Student: The target is a DUF3168 domain-containing protein from the Terrabacteria group: MYLEKLRNTLLSVVPKVFYATNEYDNEDNAEPPFIVFQEISKRASVFAEDKPVFYMSTIQITLVTKKKDPALETKLKTTLLKNGYTPQNLSEFRNEDGSINKIYEVRLEEI

The starting binder is a nanobody, numbered sequentially along its chain: QVQLVESGGGLVQPGRSLRLSCAASGYTSRPAIMAWYRQAPGKQRELVASILLFNRKSYADSVKGRFTISRDNGKNTVYLQMNSLKPEDTAVYYCNVLLNDYWGQGTQVTVSS

Structure prediction before any mutation:
Amino acid sequence: MYLEKLRNTLLSVVPKVFYATNEYDNEDNAEPPFIVFQEISKRASVFAEDKPVFYMSTIQITLVTKKKDPALETKLKTTLLKNGYTPQNLSEFRNEDGSINKIYEVRLEEI
Amino acid sequence: QVQLVESGGGLVQPGRSLRLSCAASGYTSRPAIMAWYRQAPGKQRELVASILLFNRKSYADSVKGRFTISRDNGKNTVYLQMNSLKPEDTAVYYCNVLLNDYWGQGTQVTVSS
């Protein structure tokens, strides 16, 4: 699976990593810190004979922490860079329970 | 193809309620984040409310206690229940999924005596 390397990379940052297409039935599994990731788009990036050969996927990664946690944010970004991903900051905001969402995007080629 | 269709806006008196709906289609999987933004004339678009997986919700300070975001089980529909509306809530309301740059036409909410 093309996302397995990314999932393993994220698991090295926090112990709880979820892919958003899965249903999760236990709110205890959602105690911060955790990461949610999801493919938000896939575009053909290379064509041969007018047919796609390679695709570029945009993956959104949301880090959820109990409070603002710059050290963990740095760990996530440096770990992604070390593993060949280039995270772009997208957004940050606070939830009702005081936890913080920090949202990043990465782009990756799918073979 | 992804489509976002907002509805439920209108002209109402202060103190009244409206319920906004947004149908998101063209996704093969459940979006992790759904949100409502609003934009008043001459102002920047601002986040009003968001809902993440595990029902984790966020609200702008100006709407806390008055607005409630929710989403439909098994469907890609997000709602915004707006109670105790104030003239300051007058804006075009946009839904957004996955916090991307795609925006629909929005739905106008006007709160006026």

Tutor: Every structure and binding outcome here comes from computation, not measurement.

Student: Do the mutations P31H, L53M and L98N make this a weaker binder?

Tutor: No, it is predicted to be stronger, and this mutant becomes the template. In CDR3, N98 keeps leucine's contacts with target I40 and Q60, and its amide adds a hydrogen bond to target Q38. Like their predecessors, H31 in CDR1 grazes Q38 and M53 in CDR2 rests on target A20. The new bond may help, but no mutation can take sole credit.

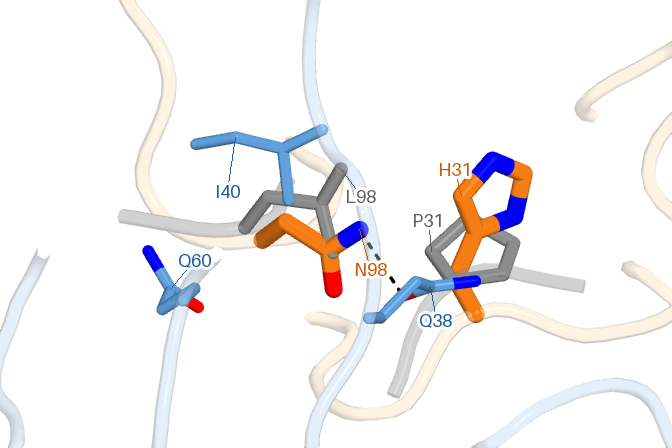
L98N and P31H near target Q38, I40 and Q60, with old side chains gray, new ones orange and target residues blue. Only one of the repeated predictions is pictured each time, with dashes for its possible hydrogen bonds; the text goes by what most predictions agree on, which may be fewer bonds.

Student: Would R30H, K57S and S58W compromise the hold on the target?

Tutor: Yes, the predicted hold loosens, so the template stays. In CDR1, H30 touches target A20, T21 and N22 but gives up arginine's salt bridge to target D25. In CDR2, S57 keeps the backbone bond to target E96, while W58 loses serine's hydrogen bond to the backbone of target R94. Either loss could matter.

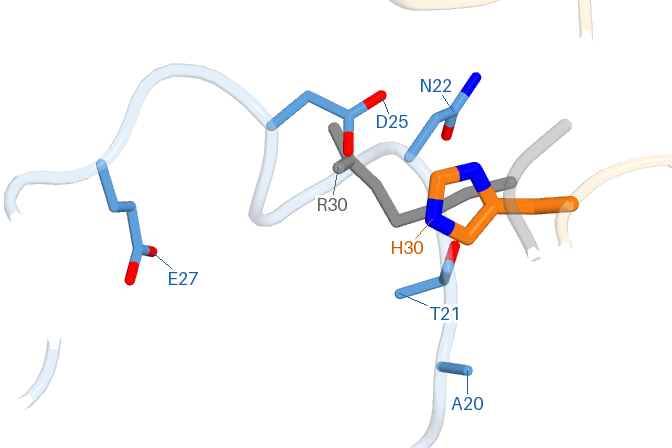
R30H beside target A20, T21, N22 and D25.

Student: What does R30W do to the strength of the complex?

Tutor: It strengthens the modelled complex, and we carry it forward. The salt bridge goes here too, but tryptophan spreads across target A20, T21, N22 and D25, keeping the backbone bond to Q38. Binder Y27, T28 and M53 also gain contacts, though N98 loses its bond to Q38. A broad ring seems to suit this loop better than a charge.

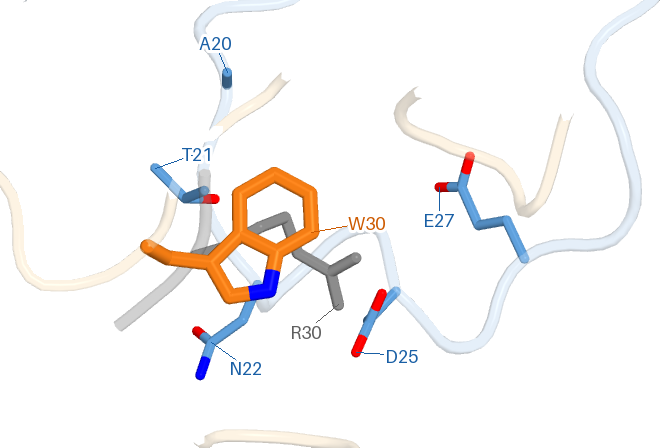
R30W beside target A20, T21, N22 and D25.

Student: With R56G and S58A, would the binder hold on more firmly?

Tutor: No, far less firmly in the prediction, and no reliable binding arrangement emerges. The template's R56 lies against target P32, F34 and N95, forms a salt bridge with D97, and hydrogen-bonds to A30 and S99. Glycine offers none of that and makes CDR2 more flexible, while alanine lacks the hydroxyl of S58. Without a pose, any explanation is tentative.

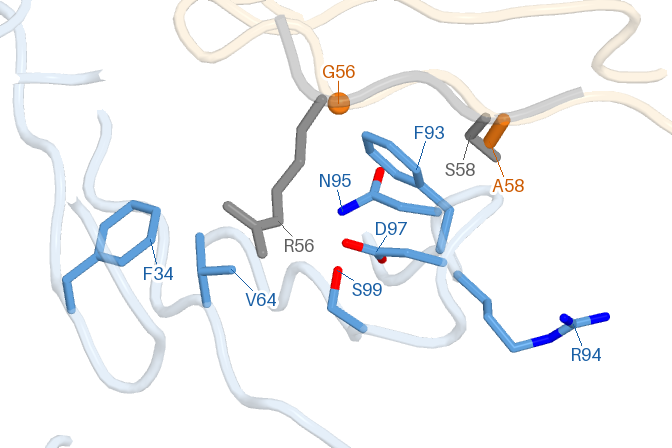
R56G and S58A with target F34, F93, R94, N95 and D97.

Student: What affinity change is expected for R56H, K57R and S58N?

Tutor: A predicted decrease. R57 and N58 preserve the bonds to the backbones of target E96 and R94, but H56 retains only the contact with target F34. Histidine may replace too little of what arginine supplies, although it isn't tested alone.

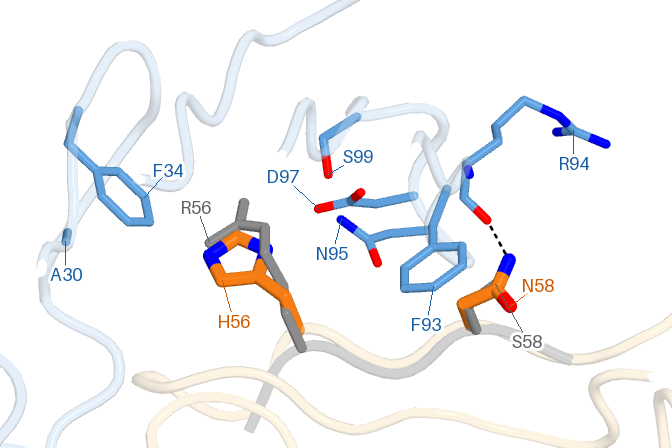
R56H and S58N near target F34, R94, N95 and D97.

Student: Do I33L and R56I weaken binding?

Tutor: No, predicted binding is stronger, making this the new template. In CDR1, L33 settles against target F93, whereas isoleucine only brushed Q60, T62 and I103. I56 sheds arginine's polar bonds but packs against target F34 and N95, and binder N98 regains its bond to Q38. Nonpolar packing may compensate for the lost charge, though the two mutations' contributions can't be separated.

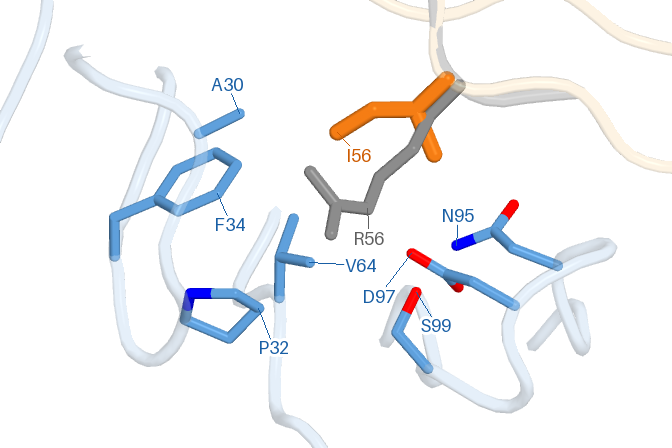
R56I near target F34, N95, D97 and S99.

Student: Are Y27F, N55K and L99W likely to compromise the hold?

Tutor: Yes, severely, according to the prediction. In CDR1, F27 loses tyrosine's hydrogen bond to target E39 and its packing along E39 to K42. In CDR3, the bulkier W99 trades target L90 for S91 and F93, still touching I103. K55, like asparagine, hardly engages. The binder shifts, and W30 loses its backbone bond to target Q38.

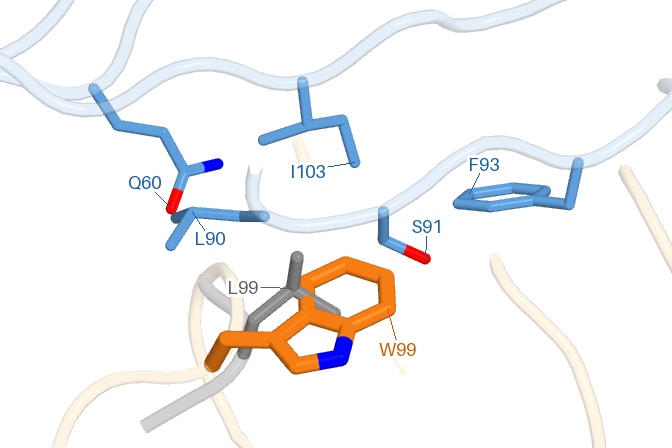
L99W among target L90, S91, F93 and I103.

Student: How do L33M, F54Y and Y59D affect the strength of the complex?

Tutor: They greatly weaken the modelled complex, which adopts a different pose. The template's F54, in CDR2, nestles among target F18, Y24, A30 and F34; Y54 keeps only F34 of these, moving toward P32 and V64. M33 leaves target F93 for T21, and D59 loses tyrosine's contact with target E96. A hydroxyl may suit that aromatic patch poorly, or aspartate may be repelled by E96.

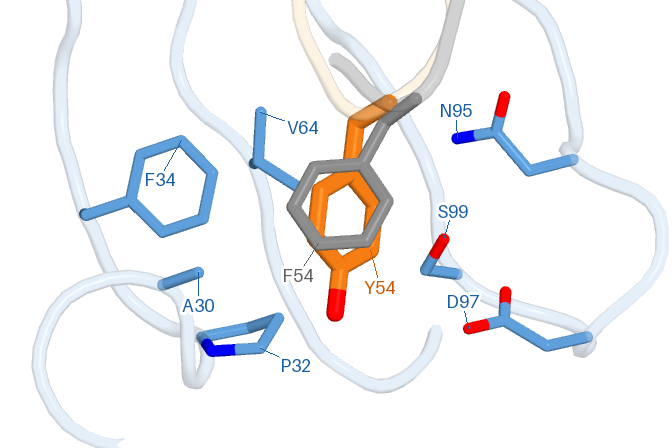
F54Y near target P32, F34 and V64, with the old binder laid onto the new pose.

Student: Would Y27F alone give a firmer grip?

Tutor: No, the computed grip is less firm. Removing just the hydroxyl costs the hydrogen bond to target E39, and the ring, which lay along E39, I40, S41 and K42, now only skims I40. The hydroxyl probably anchors the ring on this strand.

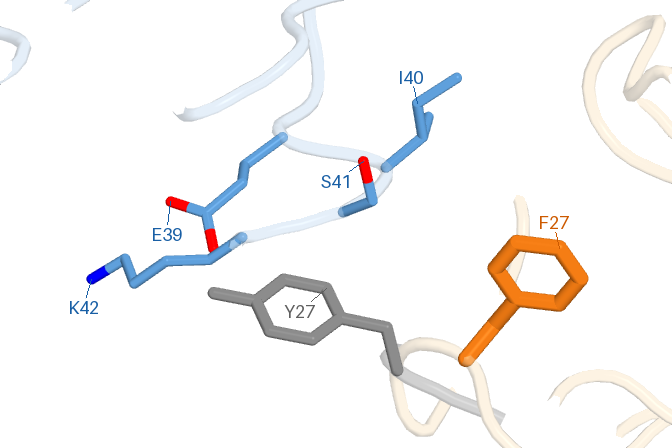
Y27F beside target E39, I40, S41 and K42.

Student: What should we expect for affinity with W30R, I56R and S58N?

Tutor: A large predicted decrease. The arginines restore salt bridges to target D25 and D97, and N58 keeps the bond to target R94. But tryptophan's packing on target A20, T21, N22 and Y24 disappears, as does the backbone bond between binder framework N73 and N22. Exposed salt bridges compete with water, which may make them a poor exchange.

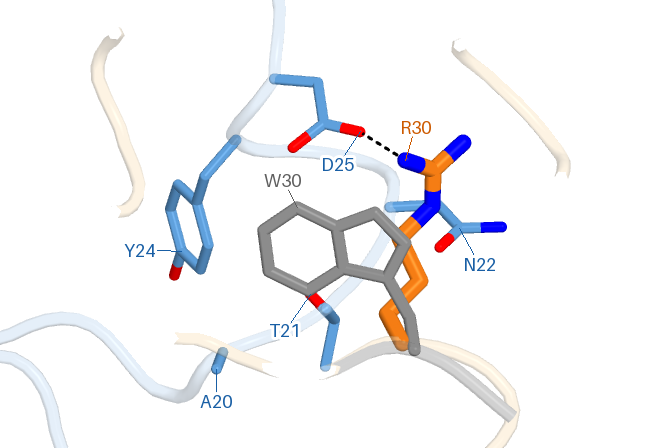
W30R beside target A20, T21, N22, Y24 and D25.

Student: Do S29Y, W30R and M53L make a weaker binder?

Tutor: Yes, a far weaker one is predicted. R30 now finds no lasting contact, and Y29 merely brushes target Q38. L53 keeps target Y24 and V36 but loses methionine's contacts with A20 and T21. Binder Y27 also lets go of target E39 and I40, suggesting that CDR1 loosens more widely.

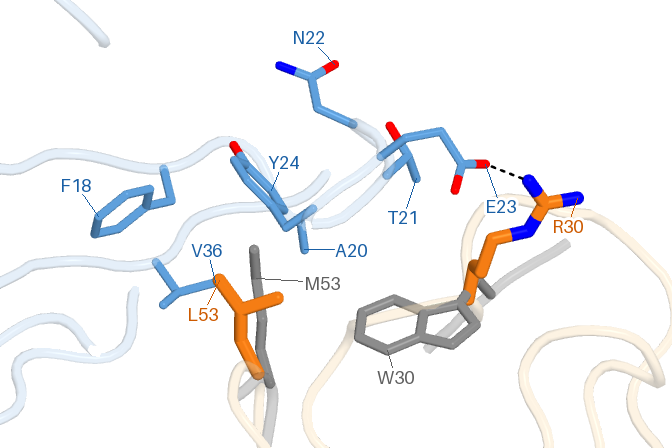
M53L and W30R near target A20, T21, Y24 and V36.

Student: Would S29R and S58A put the hold at risk?

Tutor: Probably not: the predicted hold is about the same, and we keep the template. Neither serine nor arginine at binder position 29 engages steadily. A58 exchanges the hydrogen bond to target R94 for packing on F93, so that bond looks dispensable.

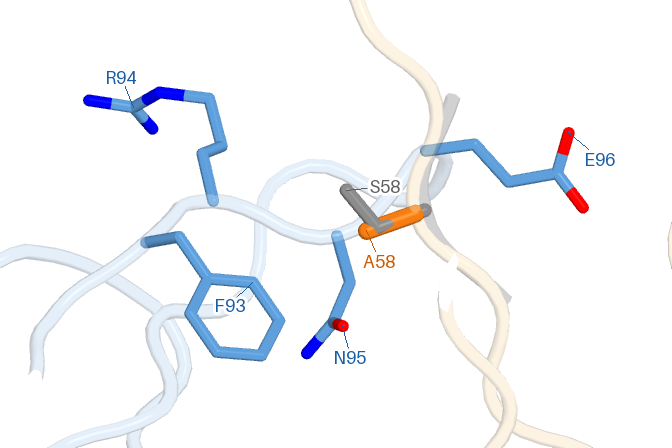
S58A beside target F93 and R94.

Student: What does L52V do to the complex?

Tutor: It weakens it sharply in the prediction. In CDR2, leucine rests on target T62; the shorter valine loses that contact and only grazes F93 and N101. Binder framework L47 also comes away from F93. Leucine's reach is probably needed to fill this space.

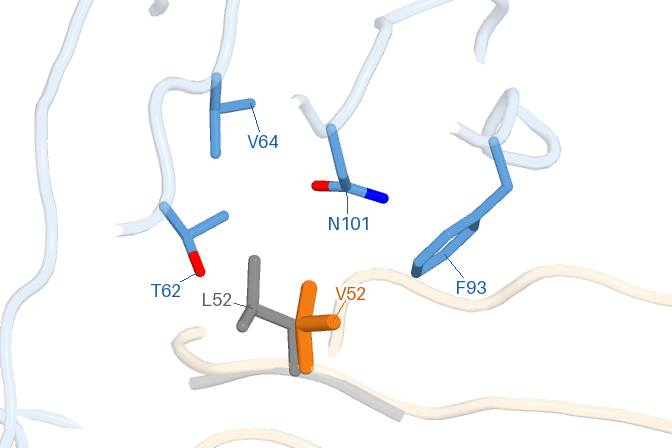
L52V near target T62, F93 and N101.

Student: Would the binder hold more firmly with Y27Q, W30T and M53W?

Tutor: No, it is predicted to hold much less firmly. Q27 makes no stable contact, and the small T30 keeps only target T21 and the backbone bond to Q38. W53 touches target A20, T21 and V36, but positions 30, 53 and 54 all lose target Y24. Removing both CDR1 rings plausibly costs more than a new one in CDR2 can repay.

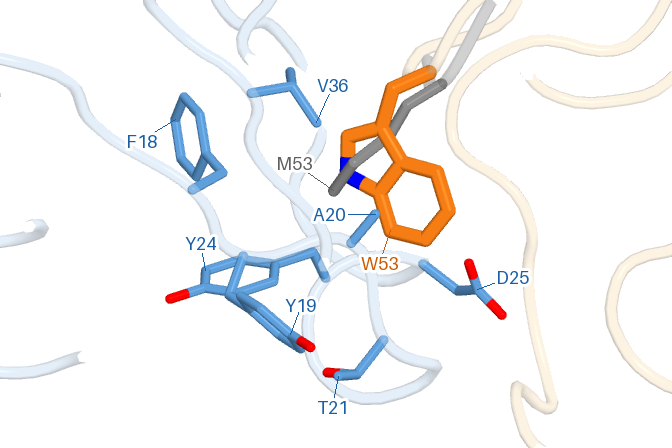
M53W near target A20, T21, Y24 and V36.

Student: What is the expected affinity change for S58A and N100T?

Tutor: Hardly any is predicted, so the template stands. A58 again swaps the bond to target R94 for contact with F93. In CDR3, N100 has no consistent partner and T100 only skims target I40, so little seems to be at stake.

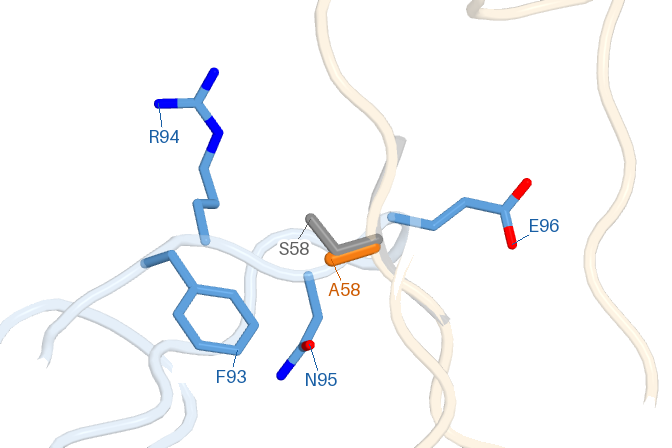
S58A near target F93, R94 and N95.

Student: Is the binder weaker with S50F and M53I?

Tutor: Yes, much weaker in the prediction. In CDR2, F50 presses on target F93 and N101, where serine only brushed F93, but nearby binder L52 loses target T62. I53 keeps target A20, Y24 and V36 and loses T21. The added ring may displace L52, or branched isoleucine may fit less well than flexible methionine.

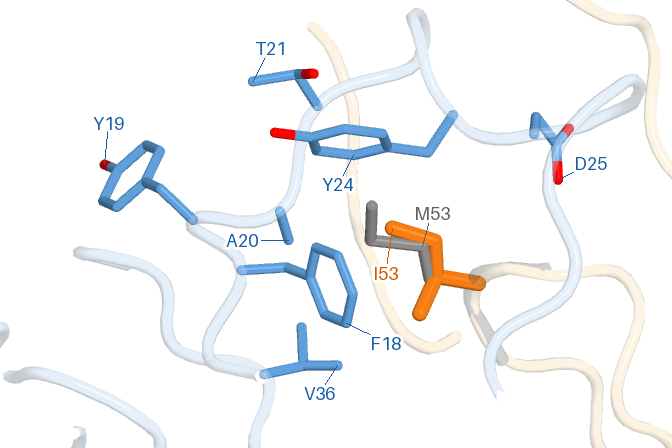
M53I near target A20, T21, Y24 and V36.

Student: Which design comes out best overall?

Tutor: The template carrying R30W, P31H, I33L, L53M, R56I and L98N. It has a confidently modelled interface and is predicted to bind far better than the start: QVQLVESGGGLVQPGRSLRLSCAASGYTSWHALMAWYRQAPGKQRELVASILMFNIKSYADSVKGRFTISRDNGKNTVYLQMNSLKPEDTAVYYCNVNLNDYWGQGTQVTVSS

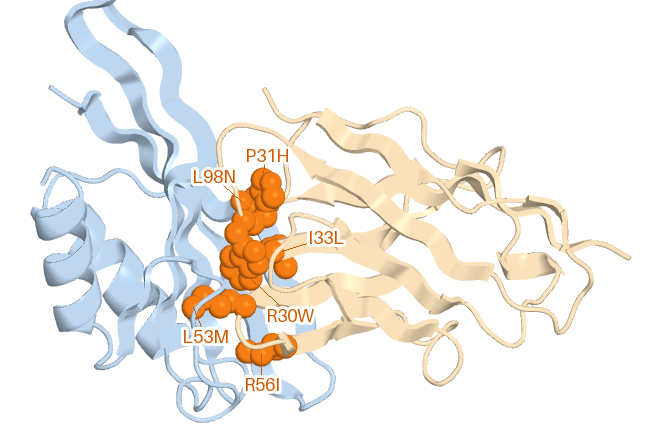
The final complex, with the target pale blue, the binder pale orange and side chains that differ from the start as orange spheres.

Student: What does this target want from a binder?

Tutor: The predictions favor aromatic and aliphatic packing, held in place by hydrogen bonds. Single mutations give the clearest evidence: tryptophan at binder position 30 to cover target A20, T21, N22 and Y24, tyrosine at 27 to bond with target E39, and leucine at 52 to reach target T62.

Combined mutations suggest, less firmly, methionine at 53 against target A20 and V36, phenylalanine at 54 among the target's aromatic rings, and isoleucine at 56 on target F34. They also support leucine at 33 on target F93, leucine at 99 on target L90 and I103, and asparagine at 98 bonding to target Q38. Backbone bonds from binder W30 and A32 to target Q38, K57 to target E96, and N98 to target Q60 complete the interface.

Binder positions 29 and 100 look tolerant, and 58 accepts alanine. The predictions argue against removing the hydroxyl at 27, shortening 52, or trading the ring at 30 for a salt bridge, and more tentatively against glycine at 56 or bulky rings at 50 and 99.